# Tuning an antibody Fv against CBS domain-containing protein DDB_G0289609

The target is CBS domain-containing protein DDB_G0289609 from Dictyostelium discoideum.

Target sequence: MKVLVKQLMSKSLFTINLDTTLDVALKSLNANSIHRLPVVDNDGNLKGIITDRDLRLATDSPFLPENNEDRLEKLRLHKVSSIMKQNPVTIEDFSPVVEAAKLMRVTNVGGLPVLDKKGRLIGMVTRSDLLDLLIKVLEPVPPQS

Starting Fv, numbered sequentially along each chain: VH: QVQLQESGPGLVKPSETLSLTCTVSGFSVSDYDLHWVRQAPGKGLEWLGVIDTKGFKFYNTPFTSRLTISVDTSKNQFSLKLSSVTAADTAVYYCAREDDNVFDHWGQGTLVTVSS VL: EIVLTQSPDFQSVTPKEKVTITCRASQSVGAALHWYQQKPDQSPKLLIKHADELESGIPSRFSGSGSGTDFTLTINSLEAEDAATYYCQQGHRYPETFGQGTKLEIK

Predicted structure:
């Protein structure tokens, strides 16, 4: 079975700008129940990716025990560009999903920004998307009459 | 200025192919994702499928074996073919343009009745 | 497939009252949830895009809110002309889907 990334990806992206502060990034992840955000410049060009794990690590200093209000205040002081993963691994929309799966495994990432042939950011495909596809493929098909 | 208009036979016999054309004006069919949606009498909206600006097509699961969406850029039209129709395919058929992930313009709709 | 469940299915409403219609998605659609109005024998008309953005030309008594899985369309002072069926729609993932519809009637 050949399934293309474009068939599986989320098409409506939440993105954030390089200058976005970490507290706003965290609020966006939580409000939309997502685990990663592409980071773009003012022209919409992909520059990085930031995850909920990246934000937790930025606030979970082993030297300073903090409460939630202190974490939020520190997050407001820093921009996503300071901690984002630069030059994230990407995939093209017409790639087979199996290539997305291989790439996620080799690079140990949970999600890939999807680009068109012109390099424009058009979607996101994640490990959860791959699991959903696996479940759909493995579920019994009702008999046709 | 932007307009979409469905056309085609209003009556189709069971087991035959339903064929509709959407003629557009005010934009090029090559510049927007183009959709078909239908609505059985007294029922809700049902998404049928899409053709995008690069020729990518996706058909809703119940229709994957019967549905064909195509575009004719020279006539500024796109079309729907639904094979092996039954009475369950009786509906108003709409064409729609997608801009920014929303259906911003719809045709007026055309009723297709599947009856002997 | 993302299932959109609207509530209520039907409501009879007095003019000038506030009306709230909900749409619940079976999985997150982010903000890619849109609202359409359909009057009898007419095509659907876009009201709200991206959960909370009012489409140009739509009266300000209409508003939308929500993100993720829970969304609301509000009509803040129902007019007689608002009698229609309302649909939510997600464009987040293929296949795109609509809610089952909410019919509003005027008492």

All structures and binding effects here are computed estimates that still need to be confirmed by experiment.

## CDR-H2 and the light-chain loops

The first candidate makes four mutations in the starting template: F to Y at heavy position 58, and G to K at position 30, A to V at 51 and H to S at 92 of the light chain. Heavy F58 rests on target Q7, light G30 grazes target F14 and N32, and light A51 has no lasting contact. Light H92 lies against target S10, and its backbone hydrogen-bonds to that of target K11. Relative to the template, this set is likely to be very detrimental to binding. The binder cannot be placed reliably on the target, and no single mutation can be blamed.

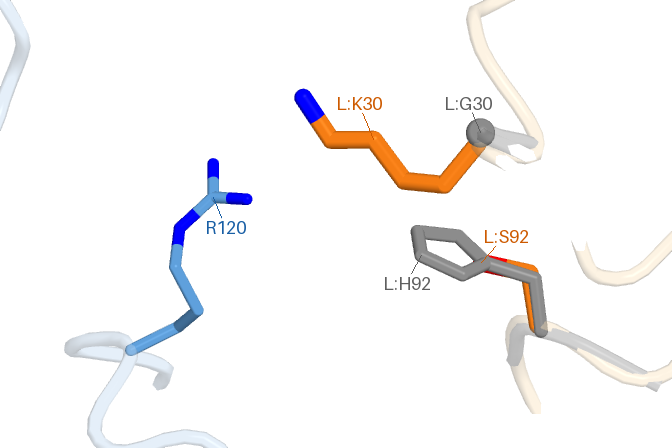
Light H to S at 92 and G to K at 30 near target R120, with the old binder overlaid on the new pose, old side chains gray, new ones orange and the target blue. In every panel, a dashed line is a polar contact in that particular model; the discussion ignores those that don't recur across predictions.

The next candidate changes only F to K at heavy position 56, in CDR-H2, where the ring sits against target K6, Q7 and F94. In the prediction, this mutation appears strongly detrimental to binding, and no dependable pose emerges. Lysine probably replaces the ring's packing poorly while bringing a positive charge toward target K6. The template keeps its phenylalanine.

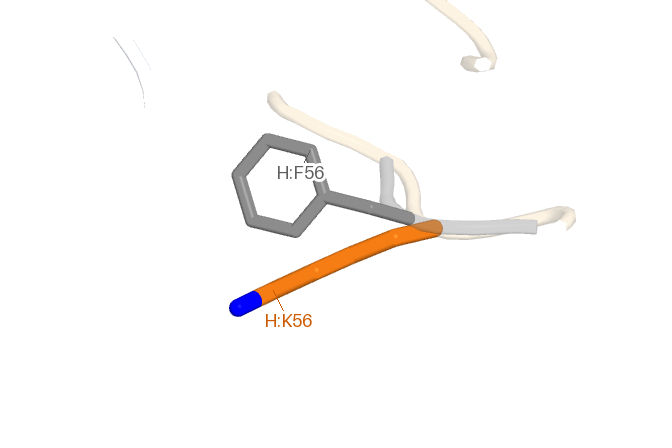
Heavy F to K at 56, with the old binder overlaid on the new pose and no target residue drawn.

Four light-chain mutations follow: Q to H at position 27, H to W at 92, R to N at 93 and E to W at 96. Light Q27 has no stable partner, while light H92 meets target S10 and K11. Light R93 hydrogen-bonds to the target L8 backbone, leans on target S10 and forms a salt bridge with target D129. Light E96 pairs with target K11. Predicted engagement of the target wanes sharply, leaving no trustworthy pose. Trading charge pairs for neutral groups and adding bulky rings to CDR-L3 could both contribute.

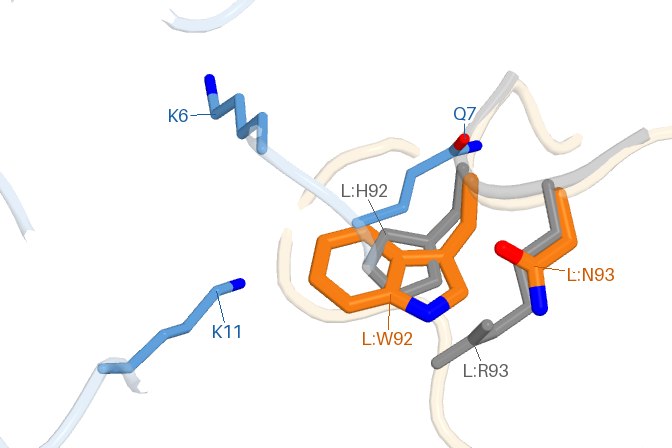
Light H to W at 92 and R to N at 93 near target K6, Q7 and K11, with the old binder overlaid on the new pose.

Another candidate combines F to D at heavy position 56, F to R at heavy position 58 and R to L at light position 93. The heavy-chain rings cover target K6, Q7 and F94, and the arginine reaches target L8, S10 and D129. We'd expect binding to be much weaker than the template's. The pose is too uncertain to read, but leucine cannot form a salt bridge, so both chains may be losing a foothold.

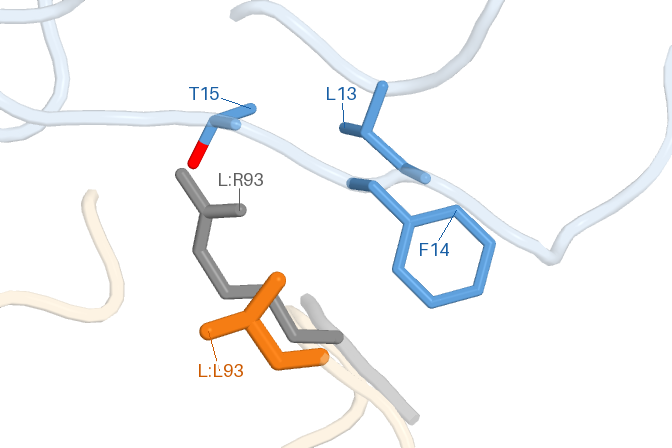
Light R to L at 93 near target L13, F14 and T15, with the old binder overlaid on the new pose.

Next, F to K at heavy positions 56 and 58 accompanies H to S at light position 92. This replaces the same rings, along with the histidine beside target S10 and K11. Once these mutations are introduced, the Fv is predicted to become a far weaker binder, again without a credible pose. Lysine at heavy 56 is damaging alone, so the result says little about the other two. The starting design remains the template.

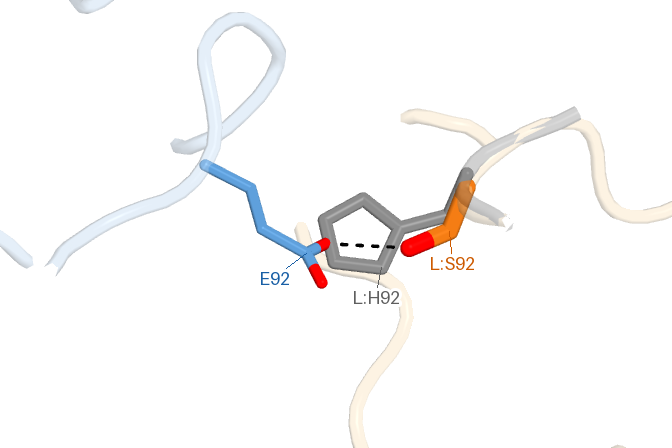
Light H to S at 92 near target E92, with the old binder overlaid on the new pose.

## The light chain along target K11 to F14

Now consider G to N at light position 30, in CDR-L1, where glycine only brushes target F14 and N32. If you make this mutation, predicted binding goes up greatly. Light N30 hydrogen-bonds to the target S12 backbone and settles against target F14, while light S28 loses its hydrogen bond to the target N32 backbone. A small amide seems well suited to a site that offers both backbone polarity and a ring to lean on. This candidate becomes the template.

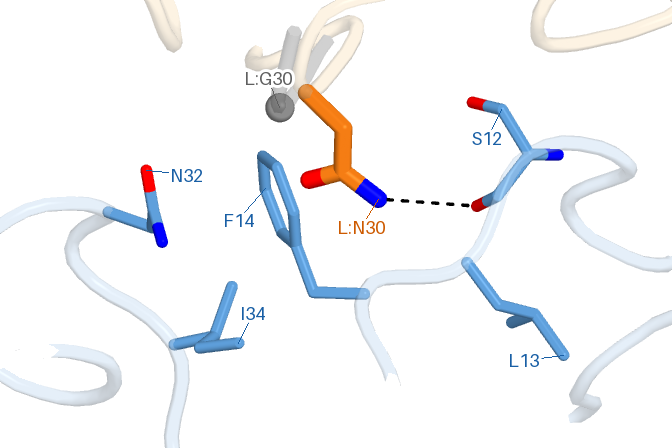
Light G to N at 30, with target S12, L13, F14, N32 and I34.

The following candidate makes E to Q at light position 96, whose acid forms a salt bridge with target K11. Relative to the template, this is likely to be about neutral for binding. Light Q96 scarcely reaches target K11, but heavy N101 now lies against that lysine, and heavy K54 loses a salt bridge with target D93. The charge at light 96 thus seems dispensable here, perhaps because the new packing compensates. The template retains glutamate.

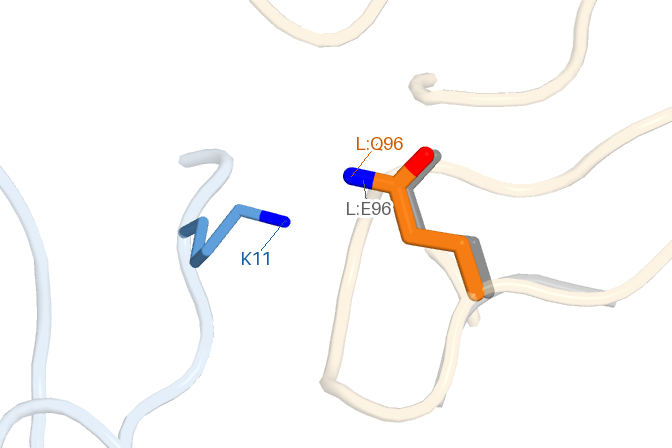
Light E to Q at 96, with target K11.

## The heavy chain around target D93 and F94

The next mutation is K to D at heavy position 54, where the template's lysine pairs with target D93. By computation, the reversal appears beneficial to binding. Heavy D54 forms a salt bridge with target K117 and contacts target F94, although it sits near the like charge of target D93. The neighbouring target loop carries K117, K118 and R120, so removing a positive charge may matter as much as adding a negative one. The aspartate is carried forward.

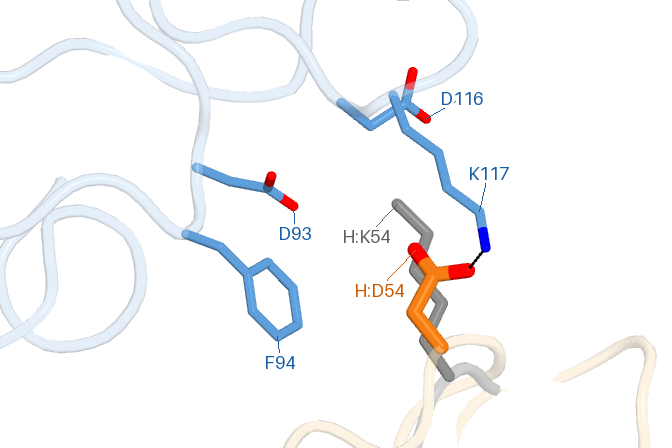
Heavy K to D at 54, with target D93, F94, D116 and K117.

On this template comes F to R at heavy position 56, replacing the ring that touches target K6, Q7 and F94. Modelled engagement of the target falls steeply, and the mutation is not kept. Heavy R56 pairs with target D93 and lies along target F94 and K117, close to the latter's positive charge. Heavy D52 and F58 gain some packing, but heavy D52 also nears target D93, heavy D54 leaves target F94, and light A31 leaves target F14. Repulsion and lost packing may outweigh the new salt bridge in this setting.

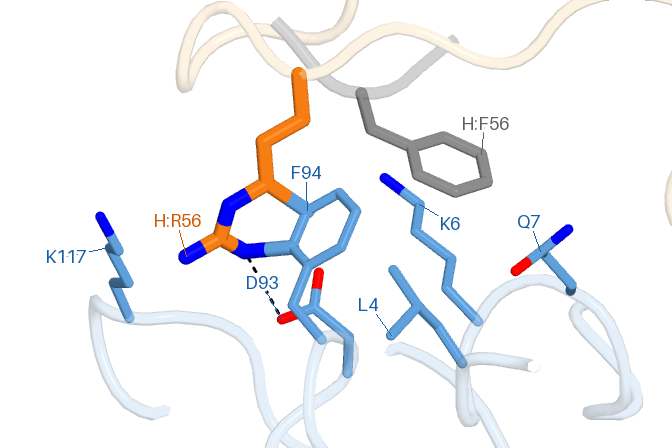
Heavy F to R at 56, with target L4, K6, Q7, D93, F94 and K117.

Another candidate makes F to R at position 56, F to L at 58 and N to L at 101 of the heavy chain, plus R to K at light position 93. The rings contact target K6, Q7 and F94, and heavy N101, in CDR-H3, hydrogen-bonds to the target K11 backbone. Light R93 meets target L8, S10 and D129. We'd expect binding to be slightly stronger than the template's, and all four mutations are adopted.

Heavy R56 now pairs with both target E92 and D93. Heavy L58 covers target K6 and Q7, heavy L101 lies against target K11 and S12, and heavy T53 gains a hydrogen bond to target R120. Light K93 preserves the arginine's contacts and adds target M9. The accompanying mutations seem to offset the cost of heavy R56, possibly by letting it sit better against the acidic pair, but none can be credited individually.

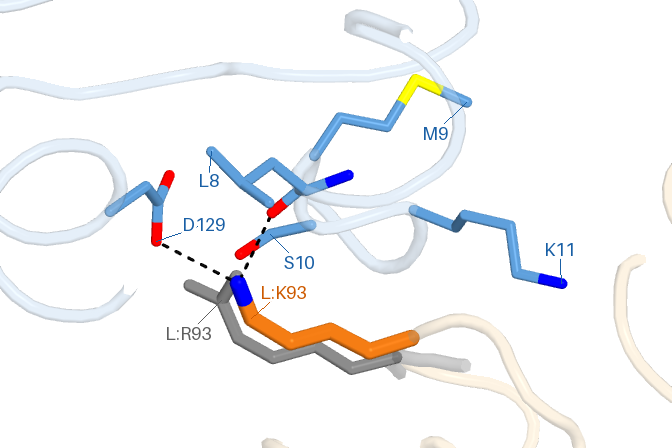
Light R to K at 93, with target L8, M9, S10, K11 and D129.

## CDR-L3 at target S10 to S12, and CDR-H2 at target D116 to R120

The next candidate combines T to P at heavy position 53, R to F at heavy 56, H to S at light 92 and K to R at light 93. Heavy T53 bonds to target R120, and heavy R56 touches target E92, D93, F94 and K117. Light H92 spans target S10 to S12, while light K93 meets target L8 to S10 and D129. With these mutations in place, the Fv is predicted to be neither a tighter nor a weaker binder, so the template stands.

Heavy P53 loses the hydrogen bond, but heavy F56 nestles against target L4, K6, Q7 and F94. Light S92 keeps the backbone link to target K11 and bonds to target S10 and S12, and light R93 still pairs with target D129. Aromatic packing may roughly balance the polar contacts given up.

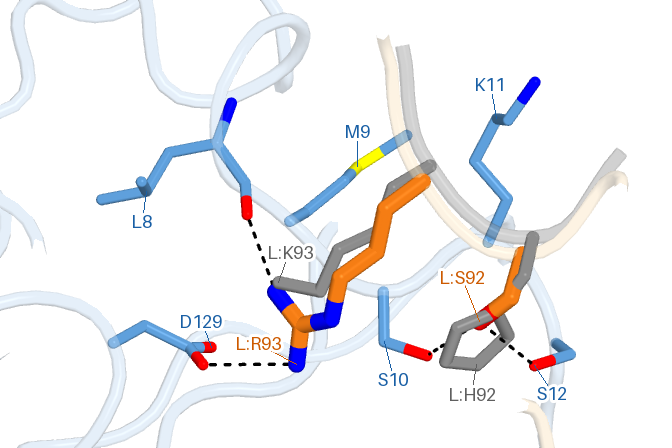
Light K to R at 93 and H to S at 92, with target L8 to S12 and D129.

Then come K to A at heavy position 57, D to S at light position 52 and G to S at light position 91. Heavy K57 skims target F94, light D52 has no regular contact, and light G91 now only grazes target K11. If you make these mutations, computed binding goes up slightly, giving a new template. Light S91 restores a backbone hydrogen bond to target K11 seen in the starting design, and light H92 gains one to target S12, though light K93 slips off target S10. Contacts at the other two mutated positions are unchanged. Serine may steady CDR-L3, but its effect is not isolated.

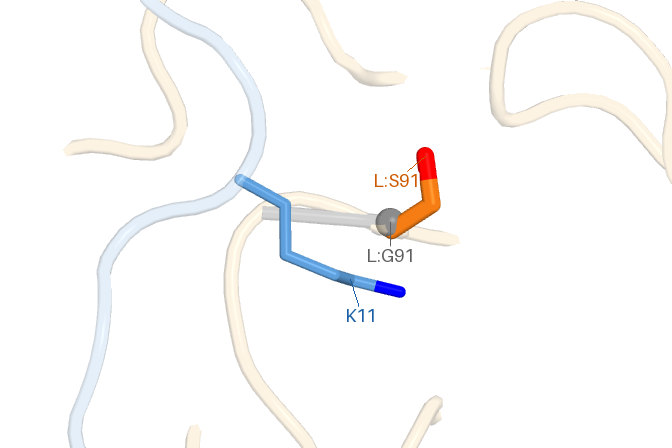
Light G to S at 91, with target K11.

H to S at light position 92 now appears alone. The histidine rests on target S10, hydrogen-bonds to target S10 and S12, and pairs its backbone with that of target K11. Relative to the template, the mutation is likely to be slightly detrimental to binding, and it is dropped. Serine keeps the bonds to target K11 and S12 but loses target S10, and heavy L101 comes off target S12. The cost is probably small because the backbone link survives and light N30 and K93 pick up contacts nearby.

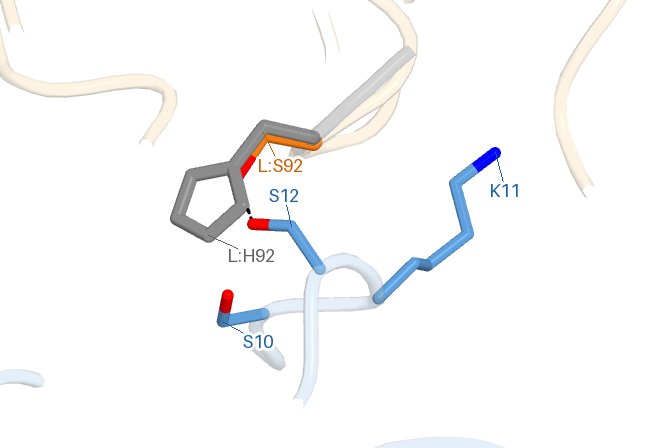
Light H to S at 92, with target S10, K11 and S12.

Another single mutation is D to Y at heavy position 54. The aspartate now pairs with target K118, lies against target K117 and bonds to its backbone, and sits near the like charge of target D116. In the prediction, the change appears inconsequential for binding. Tyrosine hydrogen-bonds to target D116 and R120 and spreads across target D116 to K118. Meanwhile, heavy D52 loses its salt bridge with target K6, and heavy T53 its bonds to target K118 and R120. Gains and losses seem to cancel, suggesting that heavy 54 need not be acidic. The template keeps aspartate.

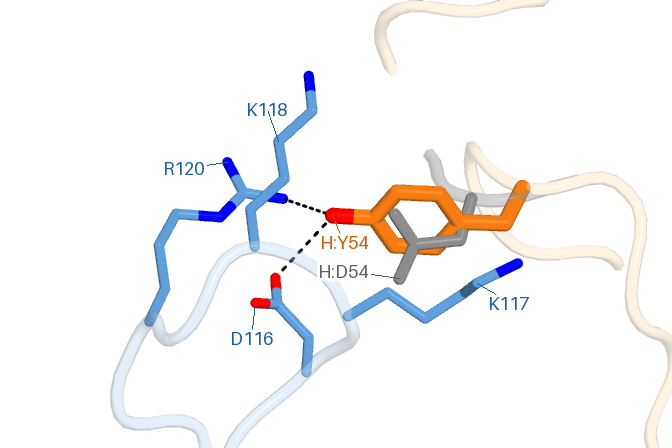
Heavy D to Y at 54, with target D116, K117, K118 and R120.

A further candidate makes T to K at heavy position 53, R to Y at heavy position 56 and H to Q at light position 92. The threonine bonds to target K118 and R120, the arginine pairs with target E92 and D93, and the histidine holds target S10 to S12. Predicted engagement of the target wanes, and the template is unchanged. Heavy K53 finds no stable partner, heavy Y56 lies on target L4, K6 and F94 without the salt bridges, and light Q92 still spans target S10 to S12. Lysine may be unwelcome beside the basic target loop, though the three effects cannot be separated.

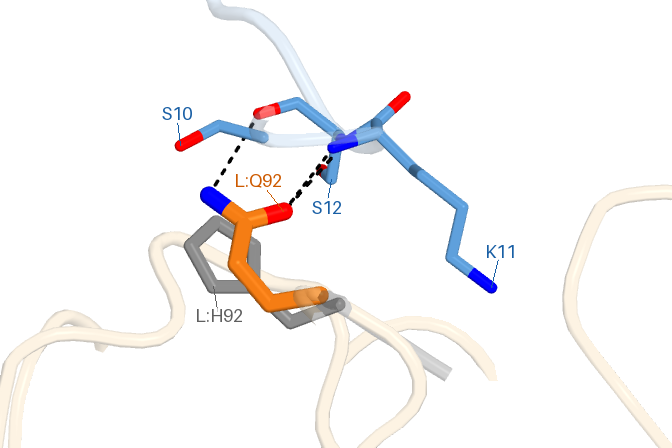
Light H to Q at 92, with target S10, K11 and S12.

## The whole interface

The best design overall carries heavy D54, R56, A57, L58 and L101 with light N30, S52, S91 and K93. Its interface is modelled with confidence, and it is predicted to bind far better than the starting Fv.

Final sequence: VH: QVQLQESGPGLVKPSETLSLTCTVSGFSVSDYDLHWVRQAPGKGLEWLGVIDTDGRALYNTPFTSRLTISVDTSKNQFSLKLSSVTAADTAVYYCAREDDLVFDHWGQGTLVTVSS VL: EIVLTQSPDFQSVTPKEKVTITCRASQSVNAALHWYQQKPDQSPKLLIKHASELESGIPSRFSGSGSGTDFTLTINSLEAEDAATYYCQQSHKYPETFGQGTKLEIK

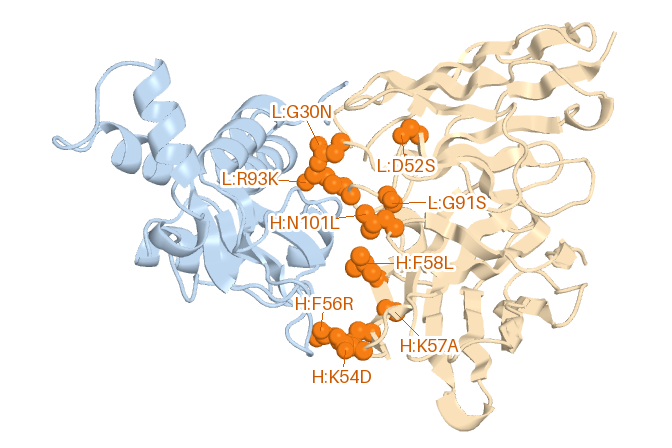
The final complex, with the target pale blue, the binder pale orange and side chains that differ from the start shown as orange spheres.

The predictions favor a light chain that hydrogen-bonds along target L8 to S12. The clearest gain comes from asparagine at light 30, which reaches both the target S12 backbone and target F14. Histidine is slightly preferred to serine at light 92, and either lysine or arginine at light 93 pairs with target D129. Around target K11, the favored design has light S91, Y94 and E96 with heavy L101, although glutamine serves about as well at light 96.

On the heavy chain, the predictions favor aspartate over lysine at position 54, with tyrosine a comparable alternative to aspartate, and a hydrophobic residue at 58 against target Q7. Heavy 56 depends most clearly on context: phenylalanine suits target K6, Q7 and F94, whereas arginine is favored only alongside other mutations, when it reaches target E92 and D93. The predictions argue against placing lysine or arginine there alone, and against stripping several contacting side chains from CDR-H2 or CDR-L3 without replacing what they do.